# Antibody Fv variants against ribosomal protein bS20

The target was small ribosomal subunit protein bS20 from Lysinibacillus sphaericus: MPNIKSAIKRVKVNEKANIANSQAKSAMRTTVKKAENAVAENAENKQELLQAAFKSLDKAASKGLIHKNAAARKKSRLAKKA

The starting Fv, numbered sequentially along its heavy (H:) and light (L:) chains, was: VH: QVQLQESGPGLVKPSETLSLTCTVSGFLDTGEFYHWVRQAPGKGLEWLGVILGNVFIRYNTPFTSRLTISVDTSKNQFSLKLSSVTAADTAVYYCARTKQNALQHWGQGTLVTVSS VL: EIVLTQSPDFQSVTPKEKVTITCRASQSVSKNLHWYQQKPDQSPKLLIKHASTLVSGIPSRFSGSGSGTDFTLTINSLEAEDAATYYCQQNKKFRWTFGQGTKLEIK

Folding the sequences together gives this model.
Amino acid sequence: MPNIKSAIKRVKVNEKANIANSQAKSAMRTTVKKAENAVAENAENKQELLQAAFKSLDKAASKGLIHKNAAARKKSRLAKKA
Amino acid sequence: QVQLQESGPGLVKPSETLSLTCTVSGFLDTGEFYHWVRQAPGKGLEWLGVILGNVFIRYNTPFTSRLTISVDTSKNQFSLKLSSVTAADTAVYYCARTKQNALQHWGQGTLVTVSS
Amino acid sequence: EIVLTQSPDFQSVTPKEKVTITCRASQSVSKNLHWYQQKPDQSPKLLIKHASTLVSGIPSRFSGSGSGTDFTLTINSLEAEDAATYYCQQNKKFRWTFGQGTKLEIK
């Protein structure tokens, strides 16, 4: 019979990972949205927000939260609008 | 911490292409702004352009037709190519990186002379 | 284009004296103005970022002030090692620009 205590531990670890990944994706999307708004408004801080979005996209890709191609596409779209 | 080093030929013939590479110690962070700045002998600093990642590039207006800045993340390098050079392009060329949007990290500079 | 005009172009100074260098922008740069020191045959070195923030490791005799169009770099008690050329630089907008430079010499 499988070890029930080990199976329960695996479920709890998976739940924590799913919550952390969702929070990280949400934080990345917020950072990207701030950069998009700053570019659209020609805001004074758009260079800082653009850089923050690039760092956040790269970080999310390195953690496997988004594919590296998706990060590259989002960076390219931001760069065209800036 | 971060160290930048320019490299390339010190002598370039008129009408040819000036080509320089900046090597970034450790790794080249594609989330940072990397810049080229030059200084003609006895003159002031002139900003040439910037790259962020592989996709955000801005050039100083007089150079938009002649200047290319690129990055090679596999070599931790970013590069400058300036086509159709003349004696007016003789200068010390610096690579630089920002920290908190100020040019905190500079290479030591490399003199490029444009002469026959 | 944002033009930065420094004053003076040159100044011969005595050690221990207070030195003031100004930088005037052709349009407002808010606090997006930075000061650099360059000694002969050396790379520029960042002194003051964002108009007034002293960079870590820079002596406290250096200070910066201003916002908008008028900016000042001050050296409160000049040391001989401060003989150099000083540049202001704006990053409010791309095409980043430098001032023409102010050269300080020791008498």

All structures and outcomes here were computed, and none was confirmed by experiment.

## L:F94W

L:F94W merited a look, as it slightly impaired predicted binding. Both rings lay against target Gln47 from CDR-L3, so the larger indole added bulk without finding a new partner. The starting design was retained.

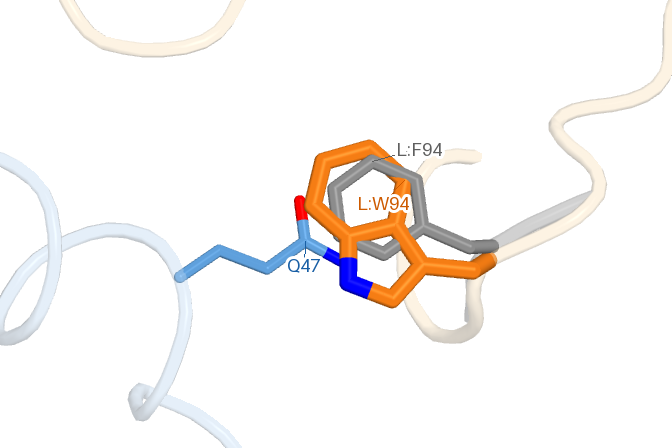
L:F94W beside target Gln47, with the old side chain gray, the new one orange and target residues blue. Dashes in these pictures mark polar contacts in a single prediction; a bond that most other predictions lack is treated as absent in the text.

## H:G31Y and H:E32K

H:G31Y with H:E32K seemed to help predicted binding, and both CDR-H1 changes were carried forward. H:Gly31 had offered only a backbone hydrogen bond to target Gln51, whereas tyrosine covered target Phe54, Lys55 and Asp58 and hydrogen-bonded to Asp58. H:Lys32 merely grazed Gln51, giving up the glutamate's hydrogen bond there and its salt bridge to Lys55. H:Asp29 and H:Thr30 also lost polar contacts. The new ring may have outweighed these losses, though neither change was tested alone.

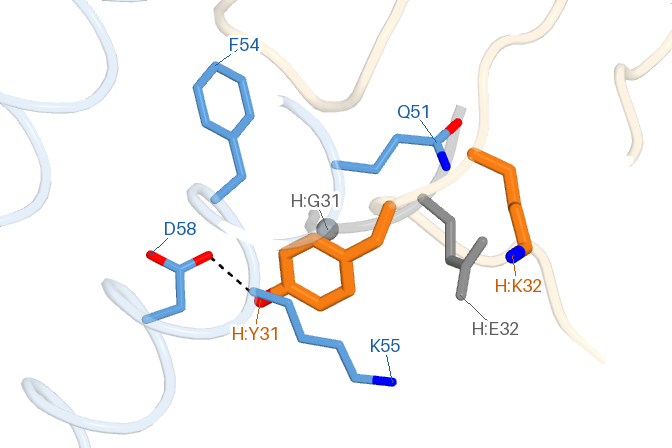
H:G31Y and H:E32K with target Gln51, Phe54, Lys55 and Asp58.

## H:Y31H

The H:Y31H mutant's predicted affinity probably stayed level with the best design so far. Histidine kept the tyrosine's packing and its hydrogen bond to target Asp58, suggesting that either polar ring suited this helix face. Tyrosine stayed.

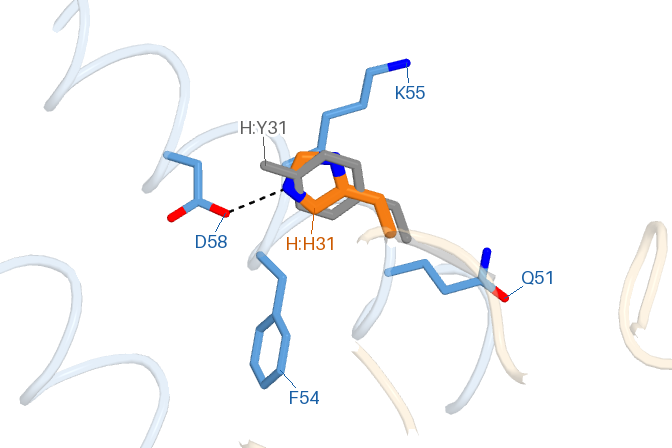
H:Y31H with target Gln51, Phe54, Lys55 and Asp58.

## H:F56L and H:Q100K

In the model, H:F56L with H:Q100K appeared to leave the Fv slightly better at binding, and both were kept. In CDR-H2, phenylalanine had touched target Leu50, Ala79 and Ala82, while leucine reached only Ala79. H:Lys100 in CDR-H3, like the glutamine, hardly met target Glu48. Charge attraction may have helped, but the contacts gave no clear explanation.

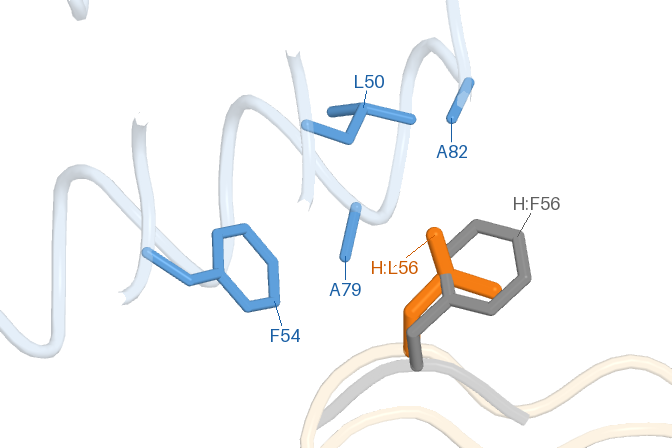
H:F56L with target Leu50, Phe54, Ala79 and Ala82.

## L:N91D

With L:N91D in place, the modelled Fv plausibly bound slightly better, and this became the best design so far. The CDR-L3 asparagine had hydrogen-bonded to target Gln47 through its backbone. Aspartate used its side chain, whose carboxylate was perhaps a better acceptor for the glutamine amide.

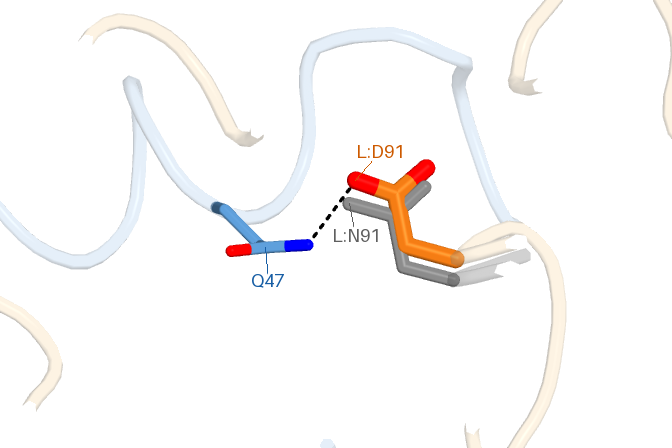
L:N91D with target Gln47.

## H:K32Q and H:N101Q

Applied to the best design so far, H:K32Q and H:N101Q were neutral for predicted binding and were not kept. H:Gln32 gained a hydrogen bond to target Gln51. H:Gln101 preserved the bond to the backbone of target Glu44 but no longer rested on Gln47, so gains and losses may have cancelled.

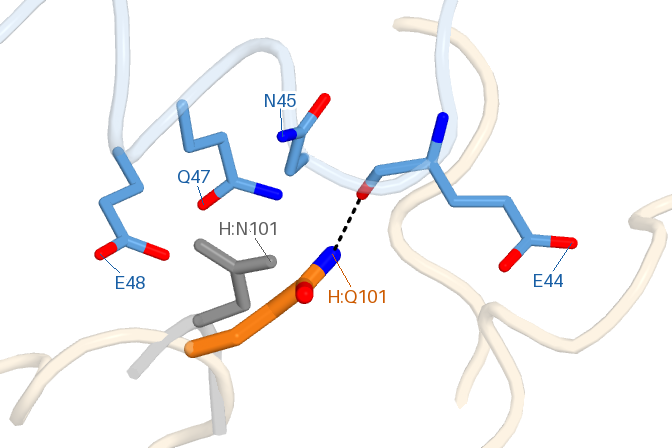
H:N101Q with target Glu44, Asn45, Gln47 and Glu48.

## H:F33Y and H:L56Y

H:F33Y with H:L56Y was of interest because it impaired predicted binding. H:Tyr33 added a hydrogen bond to the backbone of target Gln47, and H:Tyr56 spread from target Ala79 onto Leu50, Phe54 and Ala82. Burying two hydroxyls may have cost more than these contacts returned, and H:Asn101 and L:Phe94 both lost packing. The pair was dropped.

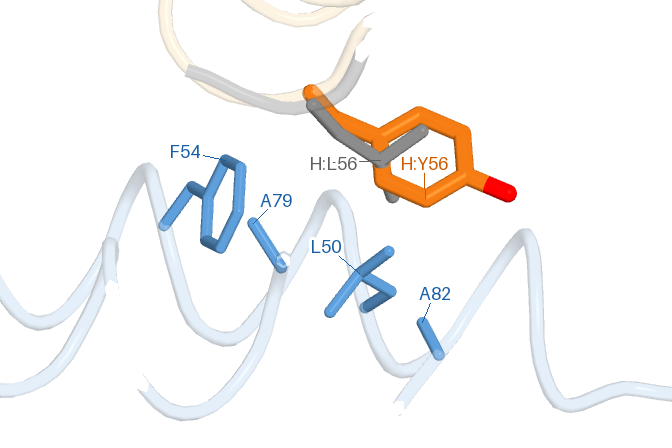
H:L56Y with target Leu50, Phe54, Ala79 and Ala82.

## H:Y31K and H:N101D

H:Y31K with H:N101D seemed to hurt predicted binding severely and was discarded. The Fv could not be placed reliably, leaving its new contacts unknown. Replacing the H:Tyr31 ring with a positive charge beside target Lys55 was one possible cause.

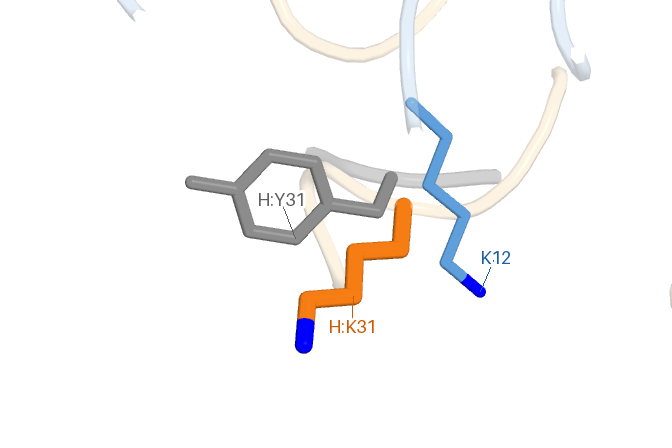
H:Y31K with target Lys12, the old binder overlaid on the new pose.

## H:K32Y and L:S30H

With H:K32Y and L:S30H, predicted affinity probably sank below the best design so far, and neither was kept. H:Tyr32 only brushed target Gln51, as lysine had, and L:His30 in CDR-L1 sat against target Glu44, as serine had. H:Asn101 lost its packing on Gln47, but the contacts did not clearly explain the decline.

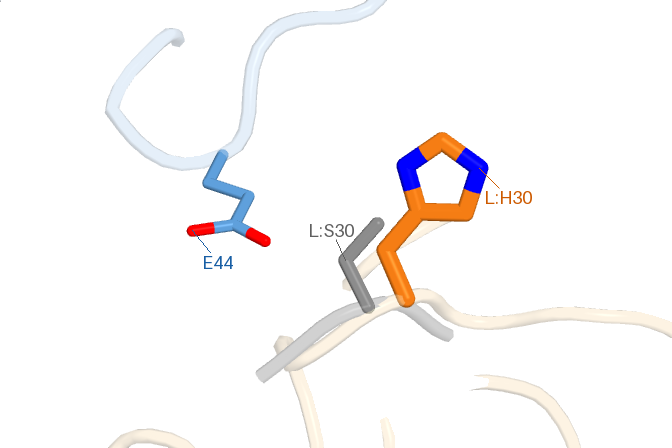
L:S30H with target Glu44.

## H:R58E

In the model, H:R58E appeared to leave the Fv slightly worse at binding, so arginine stayed. It had donated a hydrogen bond from CDR-H2 to the backbone of target Ala79. Glutamate, which cannot donate to a carbonyl, only skimmed target Ala82, and the missing bond likely accounted for the small loss.

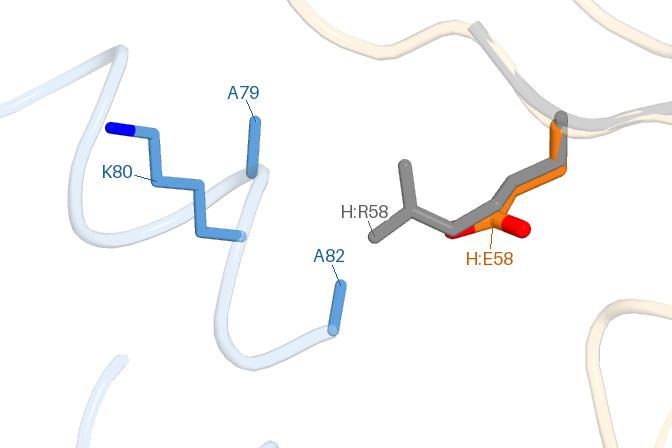
H:R58E with target Ala79, Lys80 and Ala82.

## L:K31R and L:K92D

With L:K31R and L:K92D in place, the modelled Fv plausibly bound about the same, and the pair was set aside. L:Arg31 turned a marginal contact with target Glu44 into a salt bridge. L:Asp92 lay against target Asn42 without the lysine's hydrogen bond, and L:Asn32 lost its hold on Glu44, perhaps offsetting the gain.

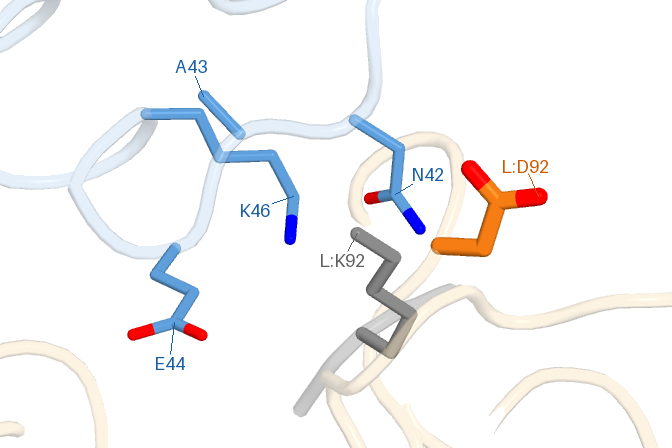
L:K92D with target Asn42, Ala43, Glu44 and Lys46.

## L:N32H and L:D91T

Applied to the best design so far, L:N32H and L:D91T strongly disfavored predicted binding and were dropped. L:His32 hydrogen-bonded to the target backbone at Asn42 instead of Glu44, while L:Thr91 lost the aspartate's bond to Gln47 and found no lasting partner. Either could have loosened the light chain's grip.

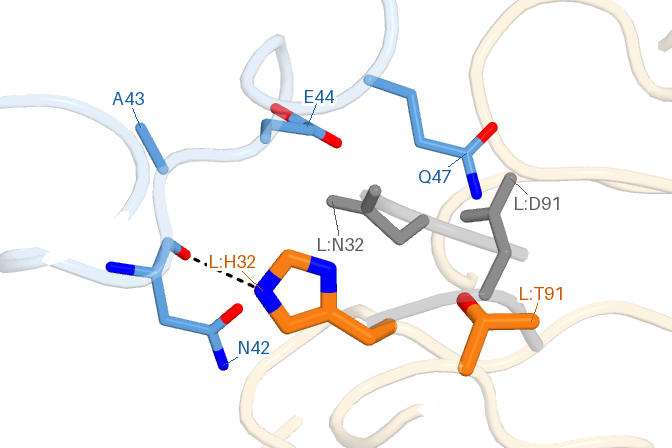
L:N32H and L:D91T with target Asn42, Ala43, Glu44 and Gln47.

## H:Y31Q and L:N32H

H:Y31Q with L:N32H deserved attention because it greatly impaired predicted binding. No dependable pose emerged, and neither change was kept. The mutant removed both the ring on target Phe54 and the asparagine at target Glu44. A second large loss involving L:His32 cast suspicion on it without isolating its effect.

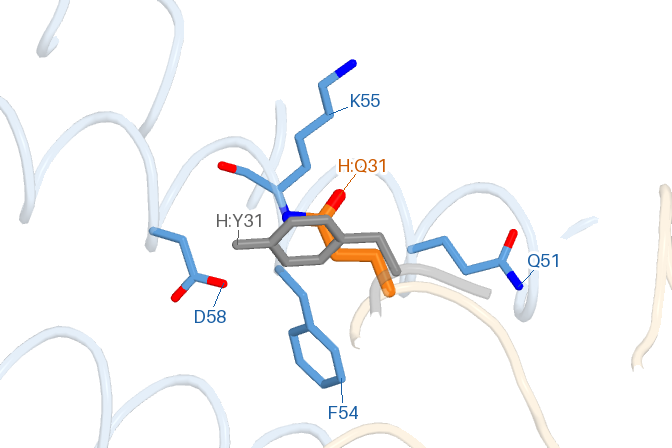
H:Y31Q with target Gln51, Phe54, Lys55 and Asp58.

## L:W96L

L:W96L seemed not to matter for predicted binding. The CDR-L3 tryptophan had leaned on target Gln47, whereas leucine made no persistent contact. That packing was apparently dispensable, perhaps because other residues still held Gln47. Tryptophan remained.

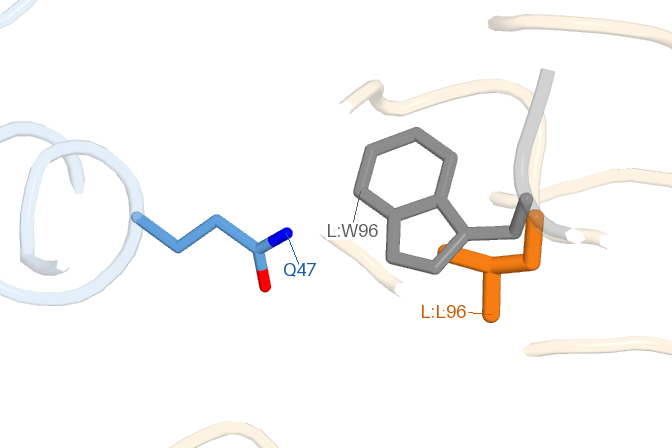
L:W96L with target Gln47.

## H:V55Y and L:S30Y

With H:V55Y and L:S30Y, predicted affinity probably fell far below the best design so far, and both were discarded. H:Val55 in CDR-H2 had nestled against target Phe54 and Lys75. Tyrosine hydrogen-bonded to Lys75 but left Phe54 for Ala72, while L:Tyr30 still met target Glu44. Losing the compact hydrophobic fit may have mattered, although bulk at either site could have contributed.

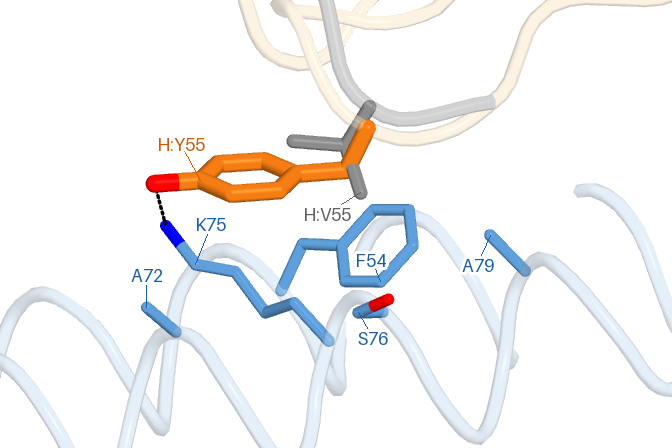
H:V55Y with target Phe54, Ala72, Lys75, Ser76 and Ala79.

## H:R58K and L:W96L

In the model, H:R58K with L:W96L appeared to leave binding no better or worse, and neither was adopted. H:Lys58 bonded to the target backbone at Ala82 instead of Ala79, and L:Leu96 again lacked a stable contact. Either positively charged donor seemed adequate near the target's C-terminus.

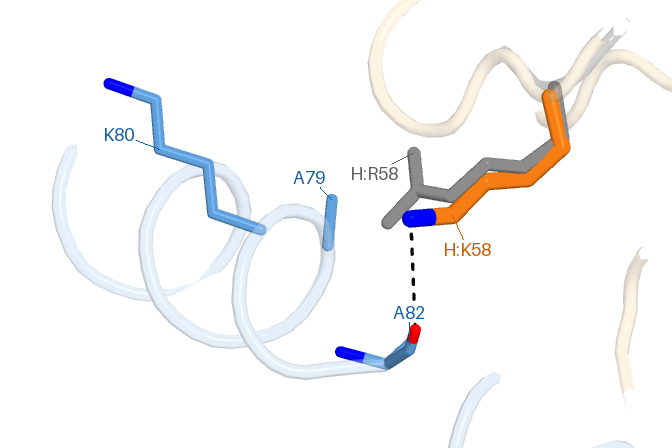
H:R58K with target Ala79, Lys80 and Ala82.

## H:K100D and H:N101D

With H:K100D and H:N101D in place, the modelled Fv plausibly bound as before, and the pair was not kept. Both aspartates approached the like-charged target Glu48, and the H:Asn101 bond to target Glu44 disappeared, so the contacts did not explain this tolerance. It did point to H:Y31K as the likelier cause of the earlier loss alongside H:N101D.

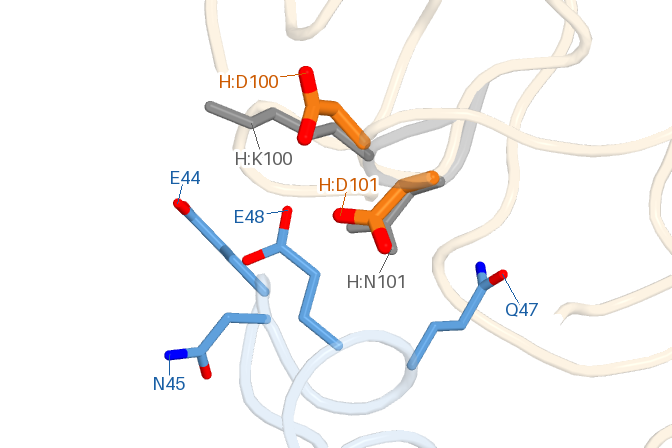
H:K100D and H:N101D with target Glu44, Asn45, Gln47 and Glu48.

## L:D91S

Applied to the best design so far, L:D91S disfavored predicted binding, so aspartate stayed. The shorter serine lost the hydrogen bond to target Gln47, and L:Asn32, L:Lys92 and L:Phe94 also lost contacts. Aspartate may therefore have helped seat the neighboring light-chain loops.

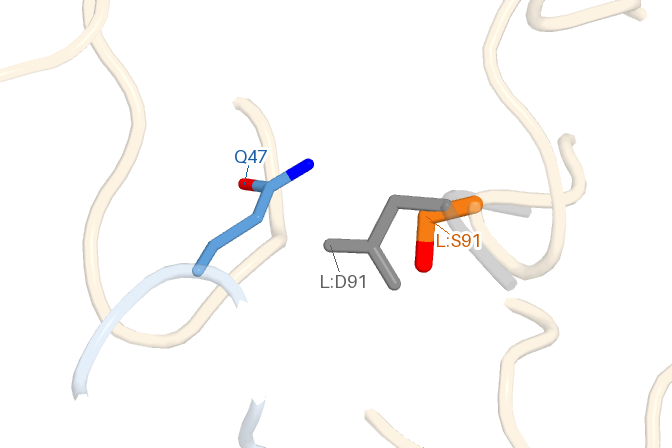
L:D91S with target Gln47.

## The best design overall

The best design carried H:G31Y, H:E32K, H:F56L, H:Q100K and L:N91D. It had a confidently modelled interface and was predicted to bind far better than the start.

Its sequence was: VH: QVQLQESGPGLVKPSETLSLTCTVSGFLDTYKFYHWVRQAPGKGLEWLGVILGNVLIRYNTPFTSRLTISVDTSKNQFSLKLSSVTAADTAVYYCARTKKNALQHWGQGTLVTVSS VL: EIVLTQSPDFQSVTPKEKVTITCRASQSVSKNLHWYQQKPDQSPKLLIKHASTLVSGIPSRFSGSGSGTDFTLTINSLEAEDAATYYCQQDKKFRWTFGQGTKLEIK

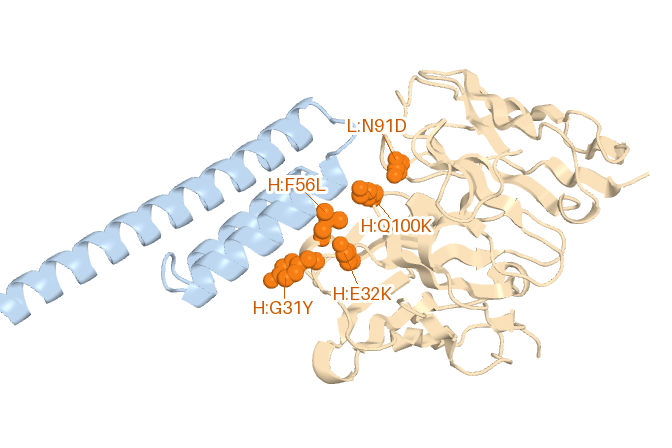
The final complex, with the target pale blue, the binder pale orange and side chains that differ from the start as orange spheres.

## What the predictions favored

On the target's helices, the predictions favored a polar ring, tyrosine or histidine, at H:31 over Phe54, Lys55 and Asp58. Hydrophobic H:Phe33, H:Leu52, H:Val55 and H:Leu56 supplied the surrounding packing, and arginine or lysine at H:58 reached the target's C-terminal backbone. In the light chain, they favored aspartate at L:91 for target Gln47, with L:Asn32 holding the Glu44 loop. L:96, H:100 and H:101 were more forgiving.

Single changes argued against serine at L:91 and, mildly, against glutamate at H:58 and tryptophan at L:94. Paired changes, where blame was less certain, argued against removing the H:31 ring, placing histidine at L:32, or adding bulky polar rings at H:32, H:33, H:55, H:56 or L:30. Extra contacts alone did not reliably improve predicted binding.